# Nanobody variants against a PLP-dependent cysteine synthase family protein

The target is a bacterial PLP-dependent cysteine synthase family protein.

Target sequence (possibly one domain of the protein): MPLVTRVTDLIGRTPLFELAATSTGTRLLLKLEQFNPTGAAKIRMAREMVLDAERRGLLASGGHIIESTSGNTGLGLAVVAAERGYRFTAVVDHHACKDKLRAMRAMGAELVYVADDGDDNLATTAREDHAEAMAAARPDAYFTEQHNNDANAVGYYAVAEELLEDVERVDI

Starting nanobody (numbered sequentially, like the target): EVQLVESGGGLVQAGESLRLSCAASGSVSSNRARGWYRQPPGKQREGVAAISSSGTALYAESVKGRFAISKANAKNTVYLQMNSLRPEDTAVYYCKVYLGGVHYWGQGTQVTVSS

Co-folded model of the target and the binder:
């Protein structure tokens, strides 16, 4: 097994697992995205958002990534930021899973809490609004805007390619 | 094209107030987040205040309680009300908008606070 020196080199090419097949020949296949670093698929899009920003000149060396997230996007960005030498701030609320917040902080992320009113839609809007304000307040900030970033979709193209390759091998 | 024009600077005495304006034109939506920065003489540019598209305001610790940021969407203008001014608030004040990953700056307006 070759030595791996970048955690992001372990992203993707996750196993395809056949869980069941029916007597009529229908097959239930699982793409095991929990095998990514951080345990979720979101690191695929997190990496692509950062790489896209670098290619477009929107994220300078030593820059500052900001995102509204308390979940797997935040974990993915924390890993990518730590590996590539960026500061990362996650704008979160008190609905967040404490273990994920601890993991983000352990990877060097800053956590900024915003108050919420208990309404999930208003909490998401409040976090995104705060992240936008922070990007306006910091001169080298890049707010990835995961829900409005085309690189999000590009980060998942490899999932489709892997599925097509794996399904062809299985059918044959 | 993004254009930002600051106005309202000037010379004031310590303890007095000023109100800065930042008018935006071109492709800047009136609901985009904007920030105020300042560059004191001989120092690096530092953040002062920011206001989000929905009106959430952030402040540097050195100005909390004295400065207030607000906006008038109909005029595509953001204001900085600066109260209880101190000599250390002397700086060139810049307006900034963050749009599409890019930071756009105004030309700046001078604020001088004499003791």
């Amino acid at each position: 097994m070759p030595l791996v020196t970048r955690v992001t080199d372990l992203i993707g090419r996750t196993p395809l697992f056949e869980l069941a097949a029916t007597s009529t020949g229908t097959r239930l296949l699982l793409k095991l995205e929990q095998f990514n670093p951080t345990g979720a698929a979101k690191i695929r899009m997190a990496r692509e958002m950062v790489l896209d920003a670098e290619r477009r000149g929107l994220l300078a060396s030593g820059g500052h990534i900001i995102e509204s997230t308390s979940g797997n996007t935040g974990l993915g960005l924390a890993v990518v930021a730590a590996e590539r030498g960026y500061r990362f701030t996650a704008v979160v609320d008190h609905h967040a899973c404490k273990d994920k917040l601890r993991a983000m902080r352990a990877m060097g992320a800053e956590l900024v809490y915003v108050a919420d009113d208990g309404d999930d839609n208003l909490a998401t809007t409040a976090r995104e609004d705060h992240a936008e304000a922070m990007a306006a307040a910091r001169p080298d900030a890049y707010f990835t805007e995961q829900h409005n970033n085309d690189a999000n979709a590009v980060g998942y193209y490899a999932v489709a390619e892997e599925l097509l390759e794996d399904v062809e091998r299985v059918d044959i | 094209e993004v254009q930002l024009v600051e106005s309202g600077g000037g010379l004031v005495q310590a303890g007095e107030s000023l109100r800065l304006s930042c008018a935006a034109s071109g492709s800047v939506s009136s609901n985009r987040a904007r920030g105020w920065y300042r560059q004191p003489p001989g120092k690096q540019r530092e953040g002062v205040a920011a206001i989000s598209s929905s009106g959430t305001a952030l402040y540097a610790e050195s100005v909390k309680g004295r400065f207030a940021i607000s906006k008038a969407n109909a005029k595509n203008t953001v204001y900085l009300q600066m109260n209880s001014l101190r000599p250390e608030d002397t700086a060139v004040y810049y307006c900034k908008v963050y749009l599409g990953g890019v930071h756009y700056w105004g030309q700046g307006t001078q604020v001088t606070v004499s003791s």

All structures and binding changes described here are computational predictions, not laboratory measurements.

## 1. G35K

With G35K, predicted binding suffers. Binder G35, in CDR1, lies at the edge of contact with A136 on a target helix, and the lysine variant cannot be placed on the target with confidence. Glycine has no side chain, so a long, charged replacement probably lacks room here.

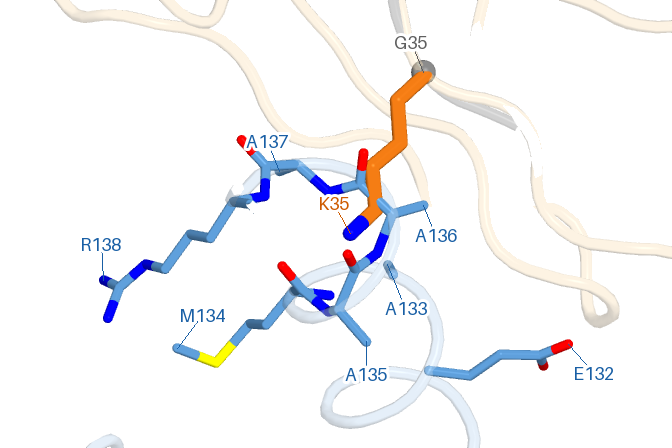
G35K laid onto the parent's pose near target E132 to R138, with the old side chain in gray, the new one in orange and target residues in blue. Each close-up shows one of several predicted models, with close polar atoms joined by dashes; only those that persist from model to model count as bonds in the text.

## 2. G101M

G101M is likely a setback. In the parent sequence, G101 of CDR3 only grazes target L58 and Y142. Methionine could in principle pack against both, but the model finds no reliable binding arrangement. The loop may depend on glycine's small size or backbone freedom.

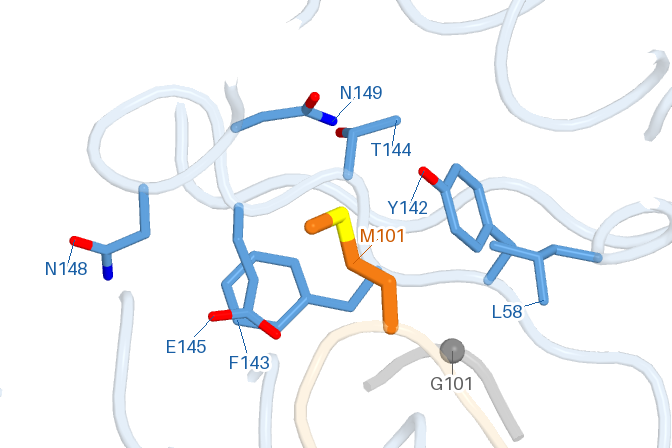
G101M with target L58, Y142, F143 and nearby residues.

## 3. S52M

Following S52M, the target is expected to be bound less well than by the parent sequence. S52 in CDR2 hydrogen-bonds to target D129 and packs against D129 and A133. The variant's placement is uncertain, possibly because methionine is too long for a position so close to the helix.

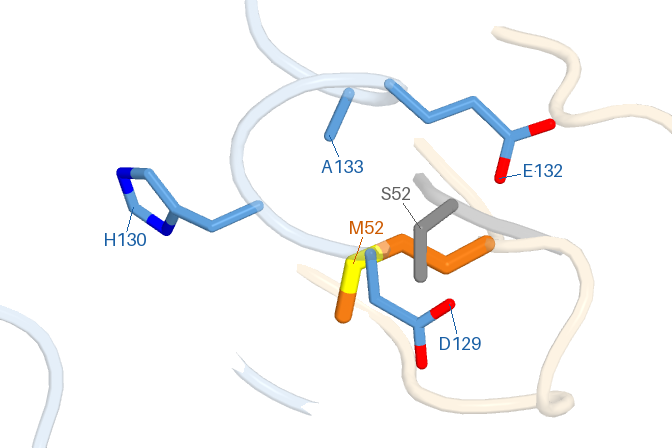
S52M with target D129, H130, E132 and A133.

## 4. H103T

The predicted outcome of H103T is a loss of binding. H103 in CDR3 rests against target P139 and A141 and hydrogen-bonds to the backbone of both. Threonine is shorter and has no flat ring, so it may reproduce neither interaction. No dependable model of the complex emerges.

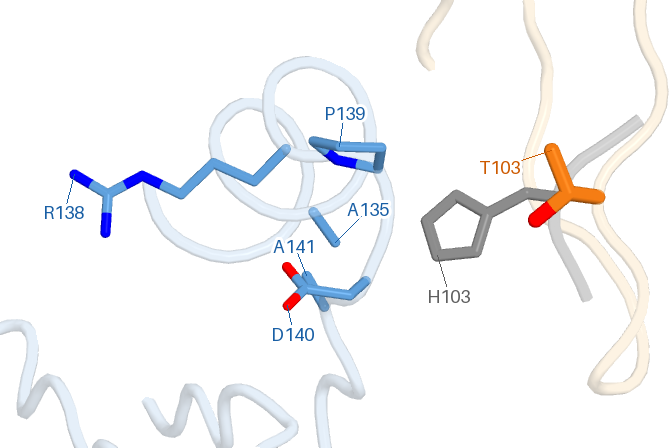
H103T laid onto the parent's pose near target P139, D140 and A141.

## 5. L58V

For L58V, computed binding weakens. Binder L58, in CDR2, covers target A133 and M134, a nonpolar patch on the helix. Valine is also hydrophobic, but it is shorter and may not reach this patch. The variant's position on the target is unresolved.

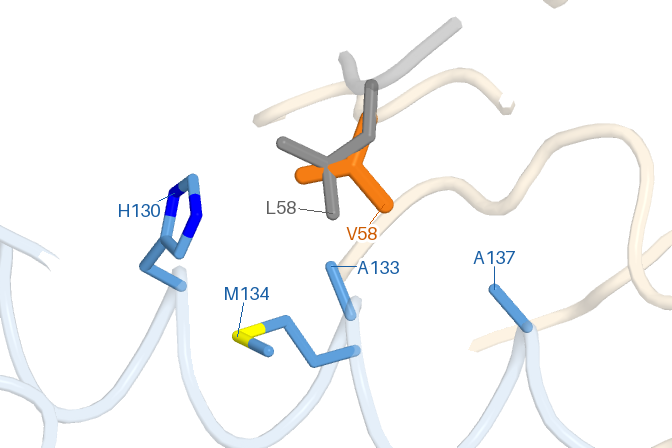
Binder L58V with target H130, A133, M134 and A137.

## 6. R32E+A33G+G35R

R32E+A33G+G35R is likely a step backward. Of these CDR1 residues, A33 packs against target E132, while R32 and G35 only brush E132 and A136, respectively. The variant, which does not dock convincingly, puts a negative charge near E132, removes a packing methyl group and adds bulk at position 35. Any of these could contribute, although the last resembles G35K.

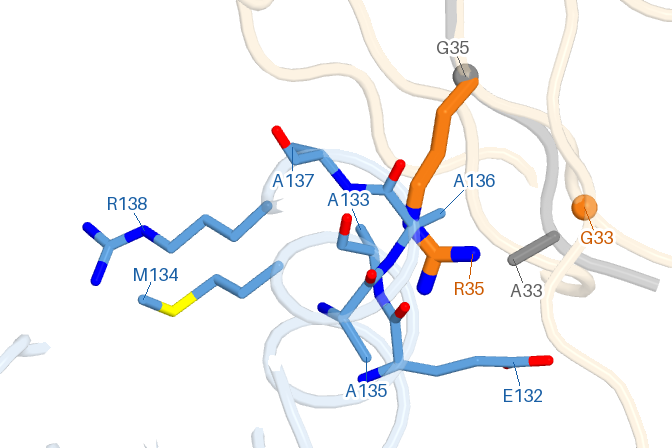
A33G and G35R laid onto the parent's pose along target E132 to R138.

## 7. H103Q

Following H103Q, modelled binding is weaker than that of the parent sequence, and the bound arrangement is uncertain. Glutamine can donate and accept hydrogen bonds, yet like threonine it fails to replace histidine. This suggests that the ring's shape against target P139 and A141 matters as well as its polarity.

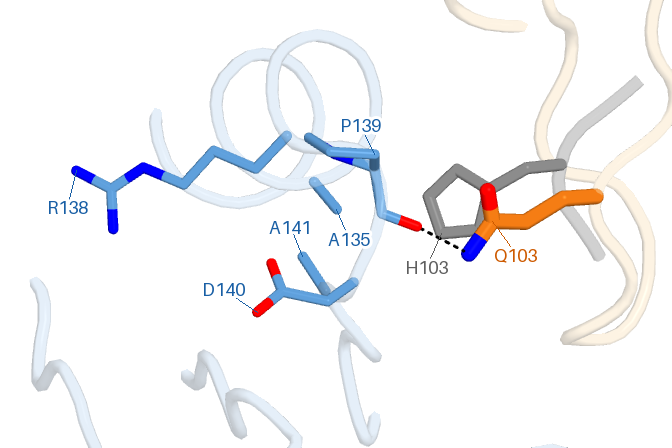
H103Q with target A135 and R138 to A141.

## 8. R34Y

The predicted outcome of R34Y is a large gain in binding. Both arginine and tyrosine at this CDR1 position make only marginal contact with target A136. Elsewhere, binder Y98 gains packing against A136 and binder H103 loses packing against A141. These shifts do not explain so large a gain, and tyrosine may act indirectly by supporting the binding loops. R34Y is carried forward into the parent sequence.

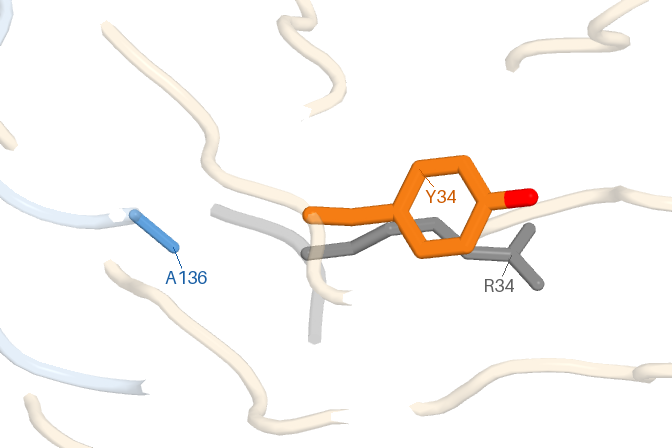
R34Y with target A136.

## 9. Y98F

With Y98F, predicted binding falls sharply. Y98 in CDR3 packs against target A135 and A136 and hydrogen-bonds to the backbone of F143, in a strand. Phenylalanine keeps the ring and lacks only the hydroxyl, yet the complex is no longer modelled reliably. The bond to F143 therefore appears to be an important anchor.

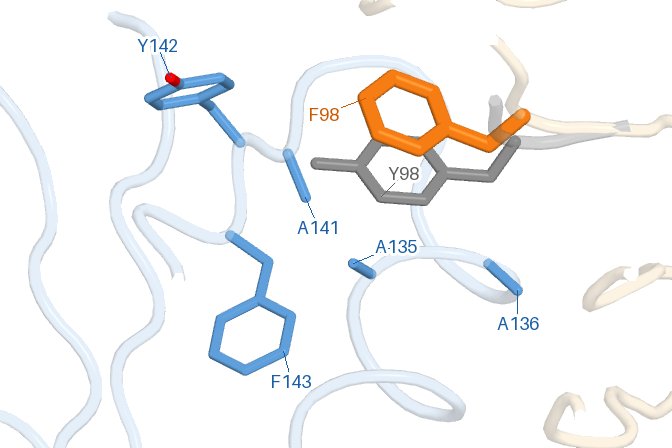
Y98F with target A135, A136 and A141 to F143.

## 10. S52T

S52T is likely a major setback. Binder S52 lies against target D129, E132 and A133 and hydrogen-bonds to D129. Threonine retains a hydroxyl but adds a methyl branch, and the variant finds no clear fit. Together with S52M, this points to a tight limit on size.

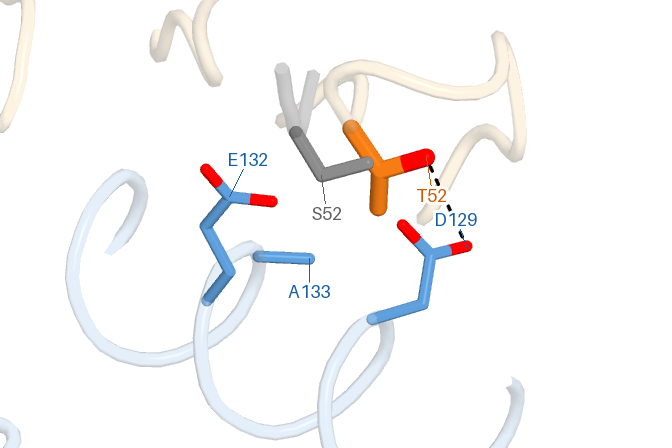
S52T with target D129, E132 and A133.

## 11. V102W

Following V102W, the target is expected to be bound better than by the parent sequence. V102 in CDR3 scarcely reaches target L58, whereas tryptophan packs against R56, G57 and L58, where a helix gives way to a loop. The broad indole ring probably helps by covering surface that valine leaves unused. V102W joins R34Y in the parent sequence.

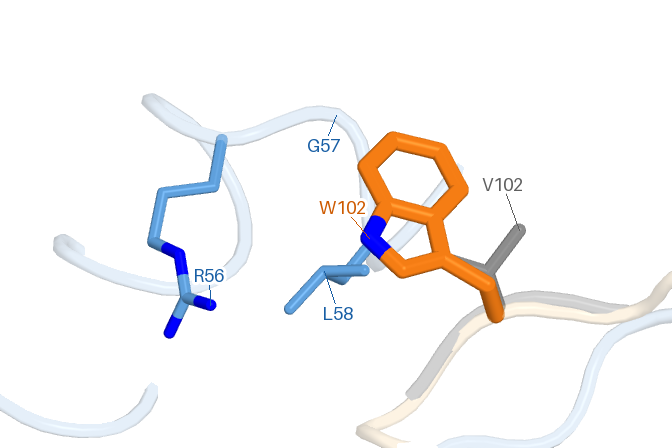
V102W with target R56, G57 and L58.

## 12. G35L

The predicted outcome of G35L is a large loss of binding. Binder G35 still lies just within reach of target A136, and leucine leaves the complex poorly defined. Because leucine is uncharged, crowding is a better common explanation than charge for the results at this position.

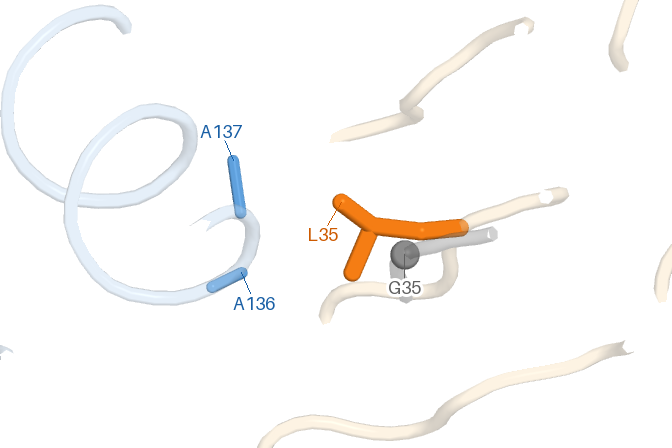
G35L with target A136 and A137.

## 13. S52A

For S52A, computed binding is essentially unaffected. In the current parent sequence, S52 packs against target D129, E132 and A133 without a steady hydrogen bond, and alanine keeps the packing on D129 and A133. The hydroxyl thus seems dispensable, provided the side chain stays small. The parent sequence keeps serine.

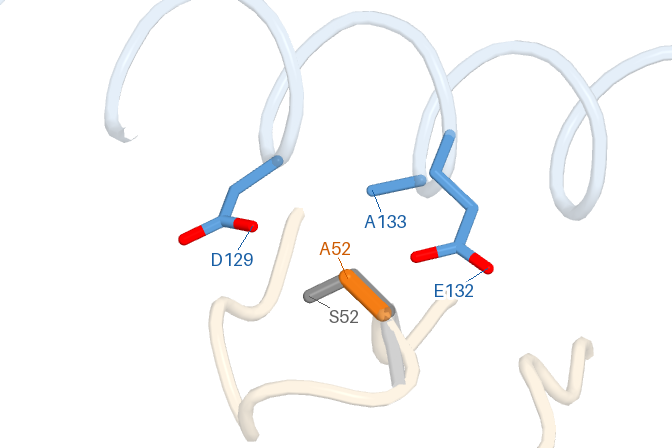
S52A with target D129, E132 and A133.

## 14. V28T+S52A+S54G

V28T+S52A+S54G is likely an improvement. Position 28 in CDR1 has no consistent target contact before or after, and A52 packs against target D129, E132 and A133 as serine does. In CDR2, the hydrogen bond from S54 to D129 gives way to one from the G54 backbone. Binder G55 and T56 add backbone bonds to D129, and the T56 side chain bonds to it as well.

Glycine may let the turn point its backbone amides toward the aspartate. However, only S52A has been tried alone, with a neutral result, so the gain cannot be assigned to one edit. All three enter the parent sequence.

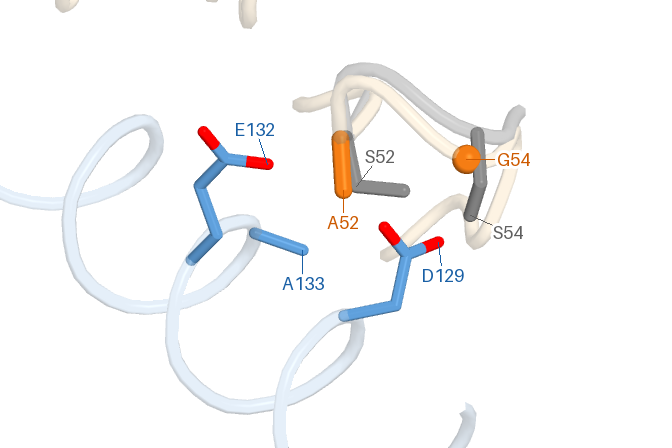
S52A and S54G with target D129, E132 and A133.

## 15. A50E

Following A50E, modelled binding is much weaker than that of the parent sequence. A50 in CDR2 packs against target A136 and A137. Glutamate keeps these contacts and reaches A133, while binder Y98 and H103 gain packing on target E132 and A136, respectively. However, framework residue Y37 loses its packing on target A137 and R138 and its hydrogen bond to the R138 backbone. A larger, charged group probably suits this alanine-rich face poorly and disturbs the neighboring contacts.

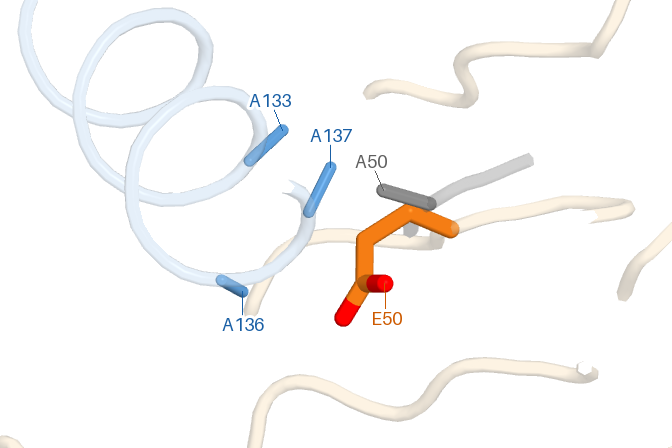
A50E with target A133, A136 and A137.

## 16. A52F

The predicted outcome of A52F is a large loss of binding. Phenylalanine touches the same target residues as alanine, D129, E132 and A133, and binder Y98 and H103 gain the same contacts as with A50E. Binder Y37, however, loses its hydrogen bonds to the backbone of target A136 and A137 and its packing on A137. The ring probably shifts the helix relative to the binder, consistent with the other larger residues tried here.

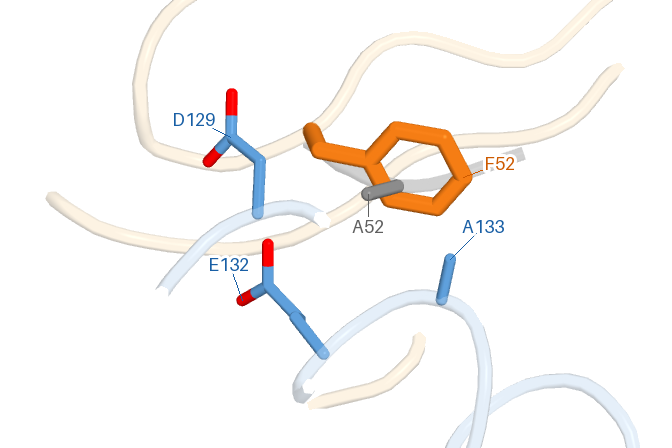
A52F with target D129, E132 and A133.

## Final design and target preferences

The best design is variant 14, which carries V28T+R34Y+S52A+S54G+V102W. It is predicted to bind far better than the starting nanobody, and its interface is modelled with confidence.

Final sequence: EVQLVESGGGLVQAGESLRLSCAASGSTSSNRAYGWYRQPPGKQREGVAAIASGGTALYAESVKGRFAISKANAKNTVYLQMNSLRPEDTAVYYCKVYLGGWHYWGQGTQVTVSS

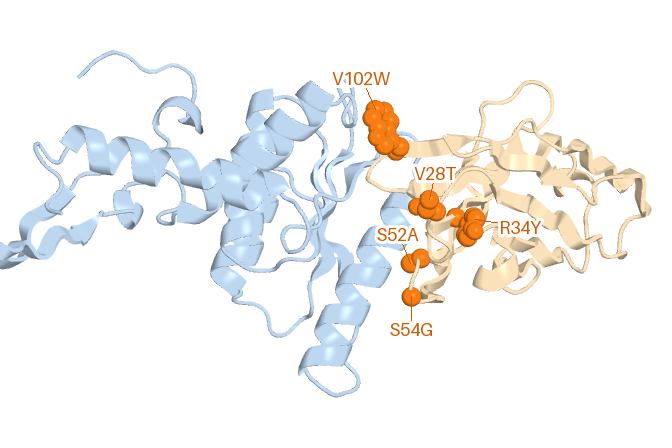
The final complex, with the target in pale blue, the binder in pale orange and side chains that differ from the start as orange spheres.

The predictions favor a binder that fits closely along the target helix from D129 to A137. Binder positions 35, 50 and 52 are best kept small: glycine at 35, alanine at 50, and alanine or serine at 52. Binder L58 supplies the hydrophobic reach to target A133 and M134. The CDR2 turn from G54 to T56 offers backbone hydrogen bonds to target D129, while binder A33 and S53 contact target E132.

At the end of the helix and beyond, the modelled interface relies on hydrogen bonds to the target's backbone. Binder Y37 and K96 engage the stretch from A135 to R138, Y98 bonds to F143, and H103 bonds to A141 while packing with binder W105 against target P139. Aromatic residues are favored at binder position 102, where tryptophan covers target G57 and L58, and at 34, where tyrosine's benefit appears indirect.

The predictions argue against added bulk at binder positions 35, 50, 52 and 101, a shorter side chain at 58, loss of the Y98 hydroxyl, and threonine or glutamine in place of H103. New contacts are not expected to help when they cost Y37 its hold on the end of the helix.